Researcher: The target is glutathione peroxidase, with this sequence: MAIHEHDCRTHRGEPFNLQALKGQVLLIVNVASRCGYTPQLRELERLYGRYRDRGFTVLAFPCNQFARQAPESALDFCAMSSSQYGVTFPIMQKVKVNGSQAHPLFKELKQHAPGVLGTTLIKWNFTKFLVGRDGRVIRRFAPGEGRDVLALALEEALDET

The starting design is a 94-residue minibinder: DKRLNVDDNDPAAHRRMLAQFFQALAELSENLDQPELIDELEDDLAFIRRNFAIFIRRARRNGMLGDDEIRRALRRFNRITDYMARHLRRLRAQ

Here is the predicted structure of the unmutated complex.
């Protein structure tokens, strides 16, 4: 439930009603425009299209902390993601995900779903956090983890009603 | 918590866990030159050091890693983590 209490903003800087997403499975992802993993935006759109009617949403947060691979504004990221990758899921405000100025949402995600050997640092672009319908943080996915692993975990989360 | 869940009677599992420690260090080192991350990097580094010490004590007690193997692993681990700690101290002083 704490996940839904965070103050998040759209790519336009407008308040985003995270409370309205209670009951949906969420995939929360830090994204970049100039990364070898950027084509994953298309695969995330396929997941969204496949599962949205079962209560699934992707929230993508542009983040420039990894090799400065997202230098543009969130508005420009949104325009690029739509035109080049057909993205229709929410593109959110540009955020930091590591350090003292990390967005509180990501501080909570990292605490509840740590990475390798319990380290909390997000290590690269396209790190993904799966959040259950009740707001429980289920797990983290590294950018290179296979789509079959993610899809199976997503199916399991969707089946928990 | 499954972070140090290794079978006390499986030498290959101990070597895989050892490789995971070095992979974790490599991943942290990719972020080492970002002054805004000093506190989080120091926390993760301290956590890895603590768990490595626990792992090595168990591996020595159980006989799953040989003495030379442990000595080499400690030298490599300490060299890397000492470098990382010194680097972070330099960044903090700036």
């Amino acid at each position: 439930m704490a996940i839904h209490e965070h103050d998040c903003r759209t790519h336009r800087g407008e308040p985003f009603n995270l409370q309205a997403l209670k009951g949906q499975v969420l995939l929360i992802v830090n994204v970049a425009s100039r990364c070898g993993y950027t084509p994953q935006l298309r695969e995330l759109e396929r997941l969204y299209g496949r599962y949205r009617d079962r209560g699934f949403t992707v929230l993508a947060f542009p983040c420039n902390q990894f090799a400065r691979q997202a230098p543009e504004s969130a508005l420009d990221f949104c325009a690029m993601s739509s035109s080049q990758y057909g993205v229709t899921f929410p593109i959110m405000q540009k955020v930091k995900v590591n350090g003292s100025q990390a967005h509180p949402l990501f501080k909570e995600l990292k605490q509840h779903a740590p990475g390798v050997l319990g380290t909390t640092l997000i290590k690269w672009n396209f790190t993904k956090f799966l959040v259950g319908r009740d707001g429980r943080v289920i797990r983290r996915f590294a950018p290179g983890e296979g789509r079959d692993v993610l899809a199976l975990a997503l199916e399991e989360a969707l089946d928990e009603t | 918590d499954k972070r140090l869940n290794v079978d006390d009677n499986d030498p290959a599992a101990h070597r895989r866990m050892l490789a995971q420690f070095f992979q974790a260090l490599a991943e942290l080192s990719e972020n080492l030159d970002q002054p805004e991350l000093i506190d989080e990097l120091e926390d993760d580094l301290a956590f890895i050091r603590r768990n490595f010490a626990i792992f090595i004590r168990r591996a020595r007690r159980n006989g799953m890693l040989g003495d030379d193997e442990i000595r080499r692993a400690l030298r490599r681990f300490n060299r890397i983590t000492d470098y990382m700690a010194r680097h972070l101290r330099r960044l903090r002083a700036q």

How does it sit on the target?

Modeller: The structures and binding effects here are all computed, with no experiment behind them. Two binder helices lie against a target loop running from Pro114 to Lys123. On helix 1, Phe21 meets target Leu117, while Leu28 and Asn31 meet target Leu121. On helix 2, Glu40 forms a salt bridge with target Lys110, hydrogen-bonds to the backbone of target Gly99 and rests against Leu121. Binder Asp44 hydrogen-bonds to the target backbone at Thr120 and Leu121.

Researcher: What's the predicted effect of the binder edit p.Arg3Tyr on binding?

Modeller: Positive. Arg3, in a binder loop, lies against target Leu117 and Gly118. Tyrosine keeps both contacts and reaches target Pro114, and a salt bridge appears between binder Glu36 and target Lys96. An aromatic ring probably suits this nonpolar stretch better than a charged group. This variant becomes the parent, the design on which further edits are made.

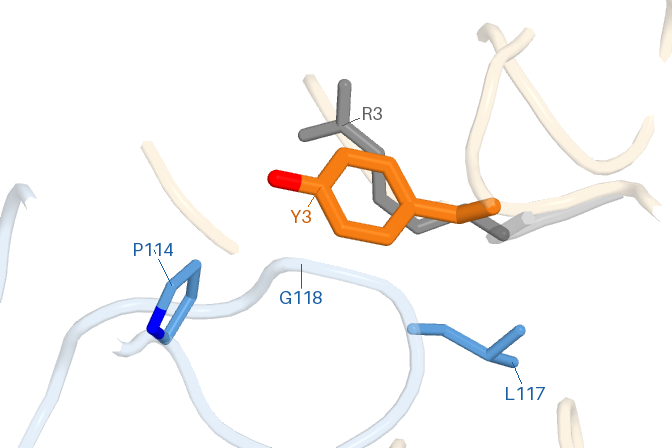
The p.Arg3Tyr site, with the old side chain gray, the new one orange, and target Pro114, Leu117 and Gly118 blue. In every panel, a dashed line is a polar contact in that particular model; the description keeps to bonds found in a majority of the models.

Researcher: Tighter or looser binding after p.Asn31Asp and p.Glu40Tyr together?

Modeller: Far looser, by prediction, so the parent stays. The variant has no reliable placement on the target, leaving its contacts unknown. Losing binder Glu40's salt bridge is a plausible cause, but this trial cannot separate that from adding a charge beside target Leu121.

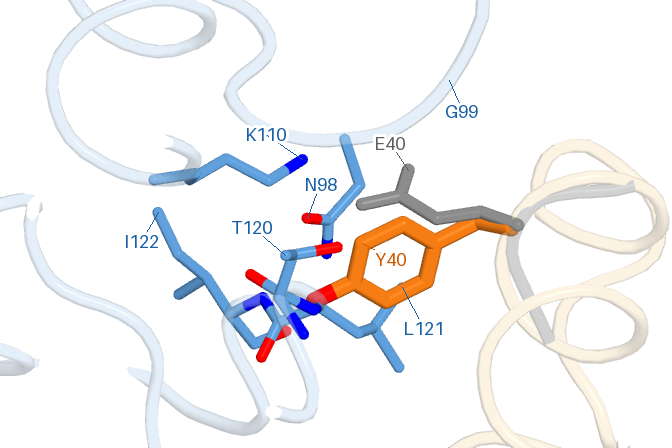
The p.Glu40Tyr site, with the variant overlaid on the parent's pose near target Gly99, Lys110 and Leu121.

Researcher: Is the p.Ala24Trp variant going to bind the target worse?

Modeller: Yes, it is predicted to be much worse, and it is dropped. Ala24 on helix 1 touches target Val116, and with tryptophan no trustworthy arrangement emerges. The likely explanation is that a space fitting a methyl group cannot hold a bulky double ring.

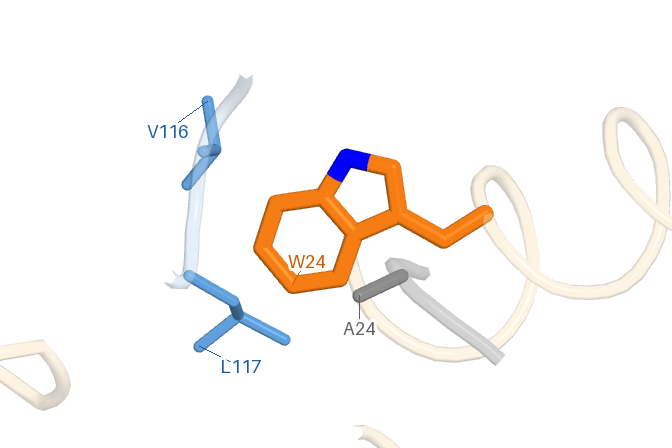
The p.Ala24Trp site beside target Val116 and Leu117.

Researcher: Explain how p.Gln20Val changes binding.

Modeller: It boosts predicted binding and joins the parent. Both residues at this helix 1 position touch target Leu117. The partner is unchanged, but valine may offer that leucine a better hydrophobic surface than a flexible, polar glutamine does.

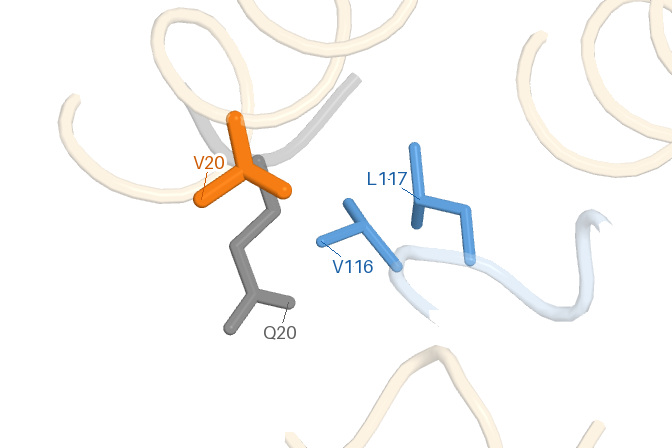
The p.Gln20Val site with target Val116 and Leu117.

Researcher: Would p.Asn51Arg hurt how this binder sticks?

Modeller: No, it's expected to help, actually, and it carries forward. Asparagine and arginine alike only graze target Leu117 from helix 2, so the contacts in this trial don't explain the gain.

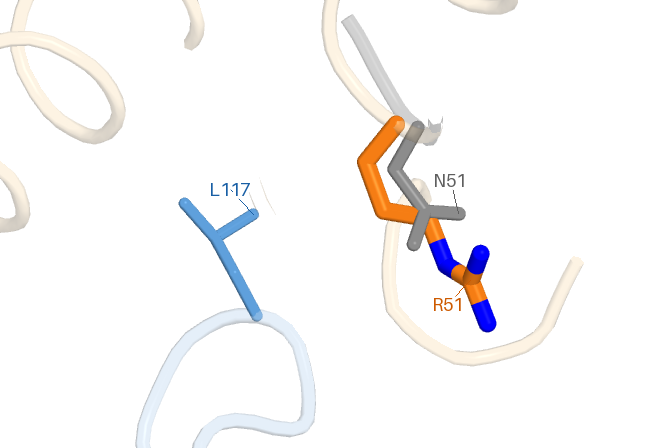
The p.Asn51Arg site next to target Leu117.

Researcher: What's the binding outcome of p.Glu40Tyr alone?

Modeller: A large predicted reduction. Tyrosine leans on target Lys110 and Leu121, but the salt bridge and the hydrogen bond to Gly99 are gone. A new bond from binder Asn31 to the backbone of target Lys123 evidently doesn't compensate, and Glu40 stays. This edit could account for the earlier paired loss, though the effect of p.Asn31Asp remains unknown.

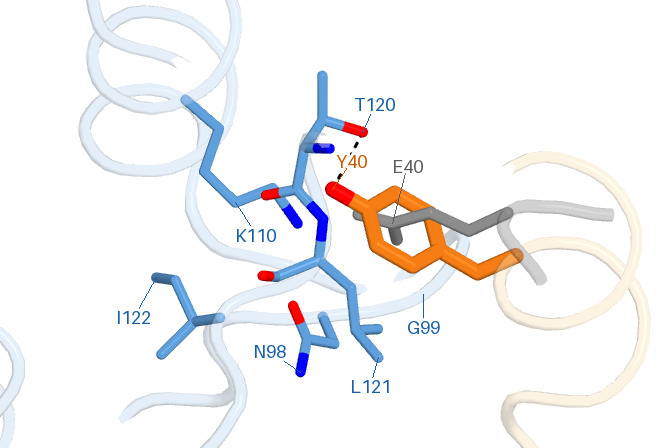
The p.Glu40Tyr site among target Gly99, Lys110 and Leu121.

Researcher: What's the effect of combining p.Leu37Thr and p.Glu40Gln?

Modeller: Negative, in the prediction, so neither is kept. On helix 2, Thr37 retains leucine's contact with target Asn98 and adds Leu121. Gln40 hydrogen-bonds to target Lys110 and Thr120, but lacks the salt bridge and the Gly99 bond. Binder Gln34 also gains a bond to the backbone of target Gln65. The missing charge is a suspect, although the pair doesn't isolate it.

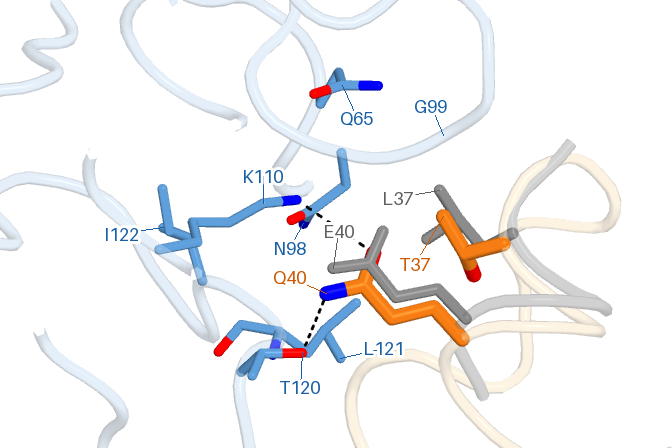
The p.Leu37Thr and p.Glu40Gln sites with target Gln65, Asn98, Lys110, Thr120 and Leu121.

Researcher: Tighter or looser with just p.Glu40Gln?

Modeller: Much looser, as modelled, and the parent stands. Here glutamine keeps the target Gly99 bond and Leu121 contact, and hydrogen-bonds to Lys110 and Thr120. It has nearly glutamate's shape but is neutral, which points to the charge pairing with Lys110 as what matters. The milder loss alongside p.Leu37Thr suggests that threonine cushions this edit, though it is never tried alone.

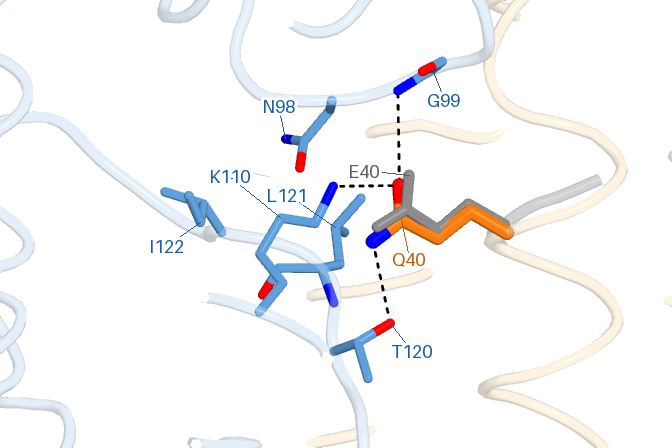
The p.Glu40Gln site among target Gly99, Lys110, Thr120 and Leu121.

Researcher: Is the p.Glu40Phe variant going to bind worse?

Modeller: Yes, far worse by prediction, so it is set aside. The ring rests against target Gly99 and Leu121, and binder Gln34 bonds to the backbone of target Gln65. Phenylalanine can make neither of glutamate's polar interactions, and nonpolar bulk seems a poor substitute.

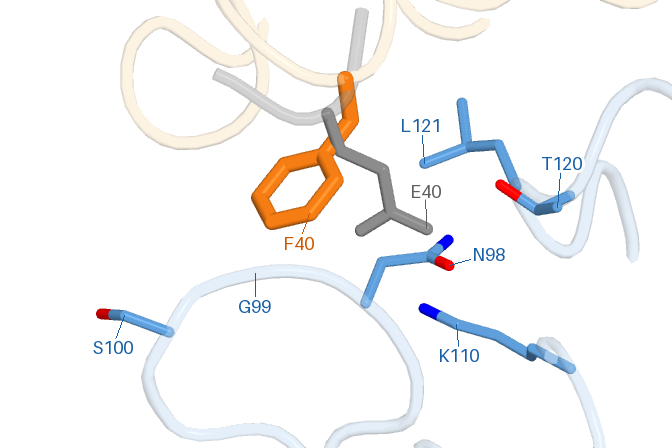
The p.Glu40Phe site near target Gly99, Ser100, Lys110 and Leu121.

Researcher: Briefly, how does p.Asp44His change binding?

Modeller: It sharply erodes predicted binding, so Asp44 stays on helix 2. Histidine preserves the contact with target Thr119 and the backbone bonds to Thr120 and Leu121. It also presses against Leu121, while binder Phe47 gains a contact with target Thr119. Those contacts don't explain the loss. Perhaps a compact, negative carboxylate suits this loop's backbone NH groups better than a larger, mostly neutral ring.

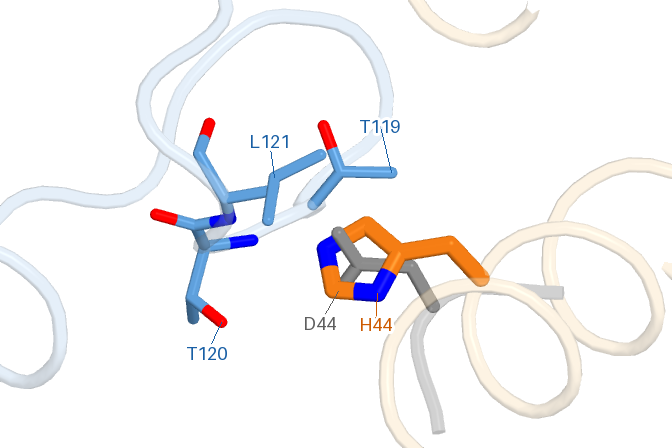
The p.Asp44His site against target Thr119, Thr120 and Leu121.

Researcher: Would p.Glu40Val hurt the binder's hold?

Modeller: Yes, it's predicted to hurt badly, and it isn't kept. Valine retains only the contact with target Leu121. Its short hydrocarbon side chain cannot pair with target Lys110 or hydrogen-bond to Gly99, which probably accounts for the drop.

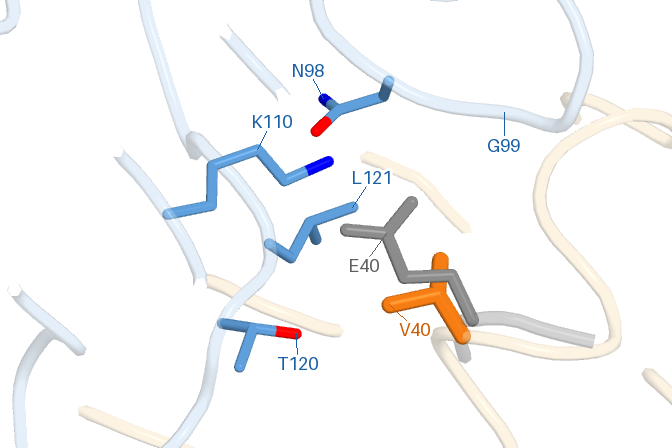
The p.Glu40Val site with target Gly99, Lys110 and Leu121.

Researcher: What's the binding outcome of p.Asn31His?

Modeller: A predicted improvement, and it enters the parent. Histidine keeps asparagine's contact with target Leu121, reaches target Phe66 and hydrogen-bonds to the backbone of target Lys123. A ring that offers both packing surface and polar atoms may fill this site more fully.

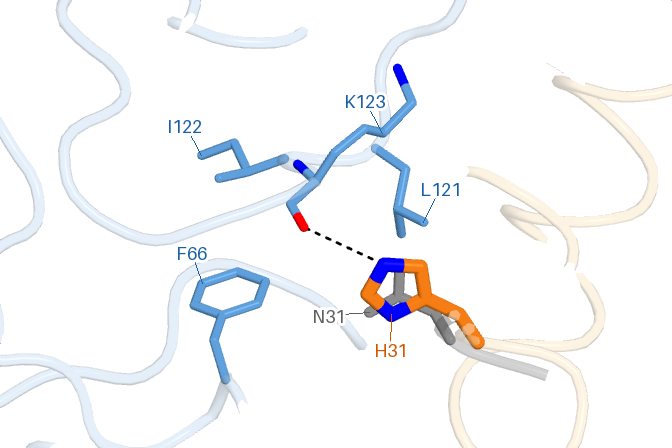
The p.Asn31His site among target Phe66, Leu121 and Lys123.

Researcher: In a word or two, what's the effect of p.Glu40Leu?

Modeller: Strongly negative, as computed, leaving the parent unchanged. Leucine touches target Asn98 and Leu121 but gives up the salt bridge and the Gly99 bond. Elsewhere, binder Glu27 settles against target Lys123, while binder His31 loses its backbone bond and binder Ile48 loses target Leu117. Again, packing appears unable to replace the charge.

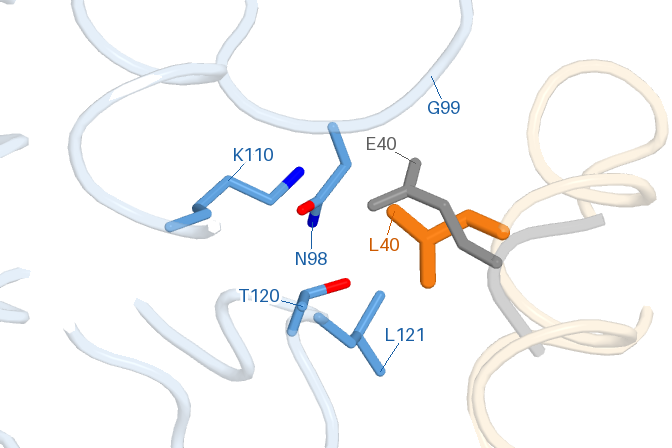
The p.Glu40Leu site near target Asn98, Gly99, Lys110 and Leu121.

Researcher: Tighter or looser after p.Glu27Gln?

Modeller: Neither, really, in the prediction, so Glu27 stays. In the parent, this helix 1 glutamate only brushes target Lys123. Glutamine makes fuller contact without a clear benefit, suggesting that this charge matters little despite the nearby lysine.

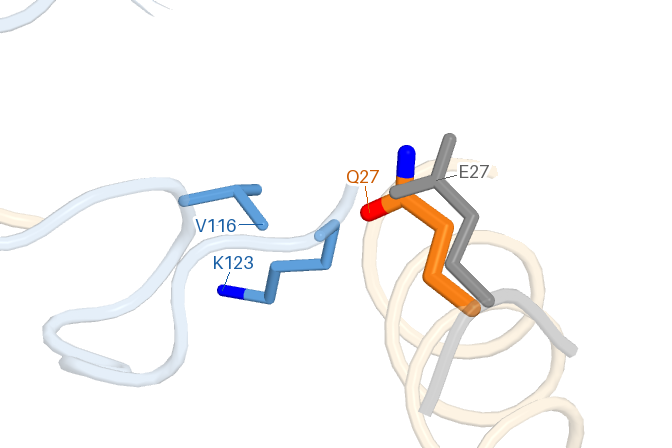
The p.Glu27Gln site with target Val116 and Lys123.

Researcher: Is the p.Tyr3Arg variant going to bind worse?

Modeller: Yes, modelled binding is worse, and Tyr3 is retained. Tyrosine lies against target Leu117 and Gly118, whereas the restored arginine finds no lasting contact. That agrees with the first trial and supports the idea that the ring helps seat this binder loop.

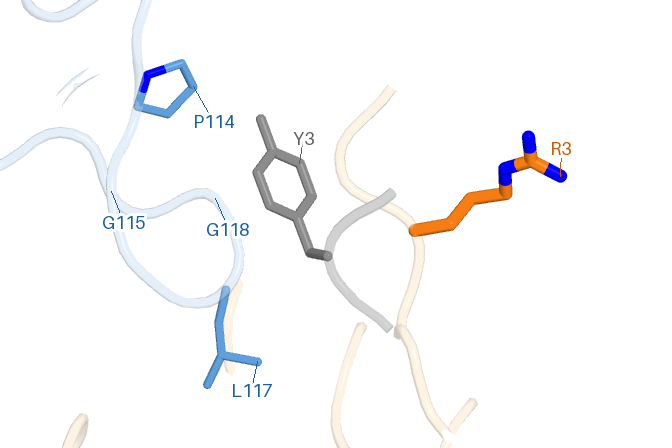
The p.Tyr3Arg site beside target Pro114, Gly115, Leu117 and Gly118.

Researcher: Explain briefly how p.His31Met and p.Phe47Ala together change binding.

Modeller: They boost predicted binding, and both are kept. Met31 gives up histidine's backbone bond and its contact with target Phe66, and lies along target Leu121 and Lys123. On helix 2, phenylalanine and alanine both merely skim target Leu117 and Gly118. Binder Leu41 and Asp44 gain packing against target Leu121, as does binder Glu27 against target Lys123. The helices may settle more snugly, but neither edit can be credited alone.

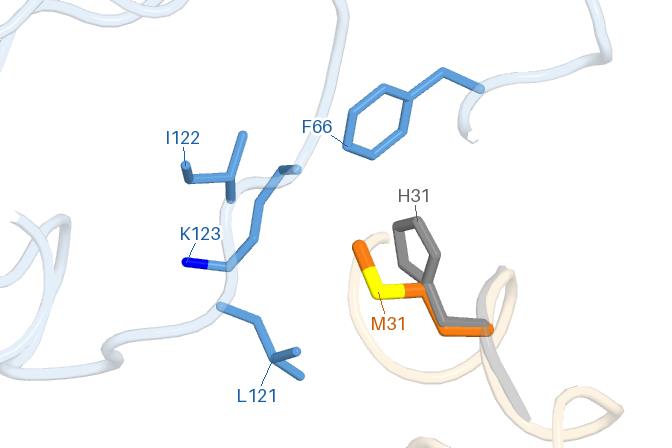
The p.His31Met site among target Phe66, Leu121 and Lys123.

Researcher: Which design is best overall?

Modeller: That last variant, which differs from the start by p.Arg3Tyr, p.Gln20Val, p.Asn31Met, p.Phe47Ala and p.Asn51Arg. It is predicted to bind far better than the start, with a confidently modelled interface. Its sequence is: DKYLNVDDNDPAAHRRMLAVFFQALAELSEMLDQPELIDELEDDLAAIRRRFAIFIRRARRNGMLGDDEIRRALRRFNRITDYMARHLRRLRAQ

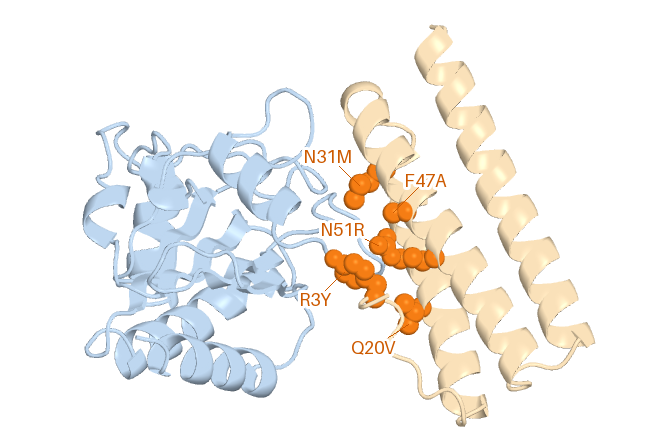
The whole final complex, with the target pale blue, the binder pale orange and side chains that differ from the start as orange spheres.

Researcher: What does this target want from a binder?

Modeller: The predictions favor acidic anchors on helix 2: Glu40 for target Lys110 and the Gly99 backbone, and Asp44 for the target backbone at Thr120 and Leu121.

Around those anchors, they favor covering the target loop's leucines. Target Leu117 is met by the binder's aromatic Tyr3 and Phe21, its aliphatic Val20 and Ile48, and its long Arg51, which also bonds to that leucine's backbone in the final model. Target Leu121 is met by the binder's hydrophobic Leu41 and Met31, the latter assessed only alongside a small Ala47. Binder position 27 accepts glutamate or glutamine about equally.

The predictions argue against tryptophan at binder position 24, histidine at 44 and, most consistently, an uncharged residue at 40, even one that keeps glutamate's shape and still makes hydrogen bonds.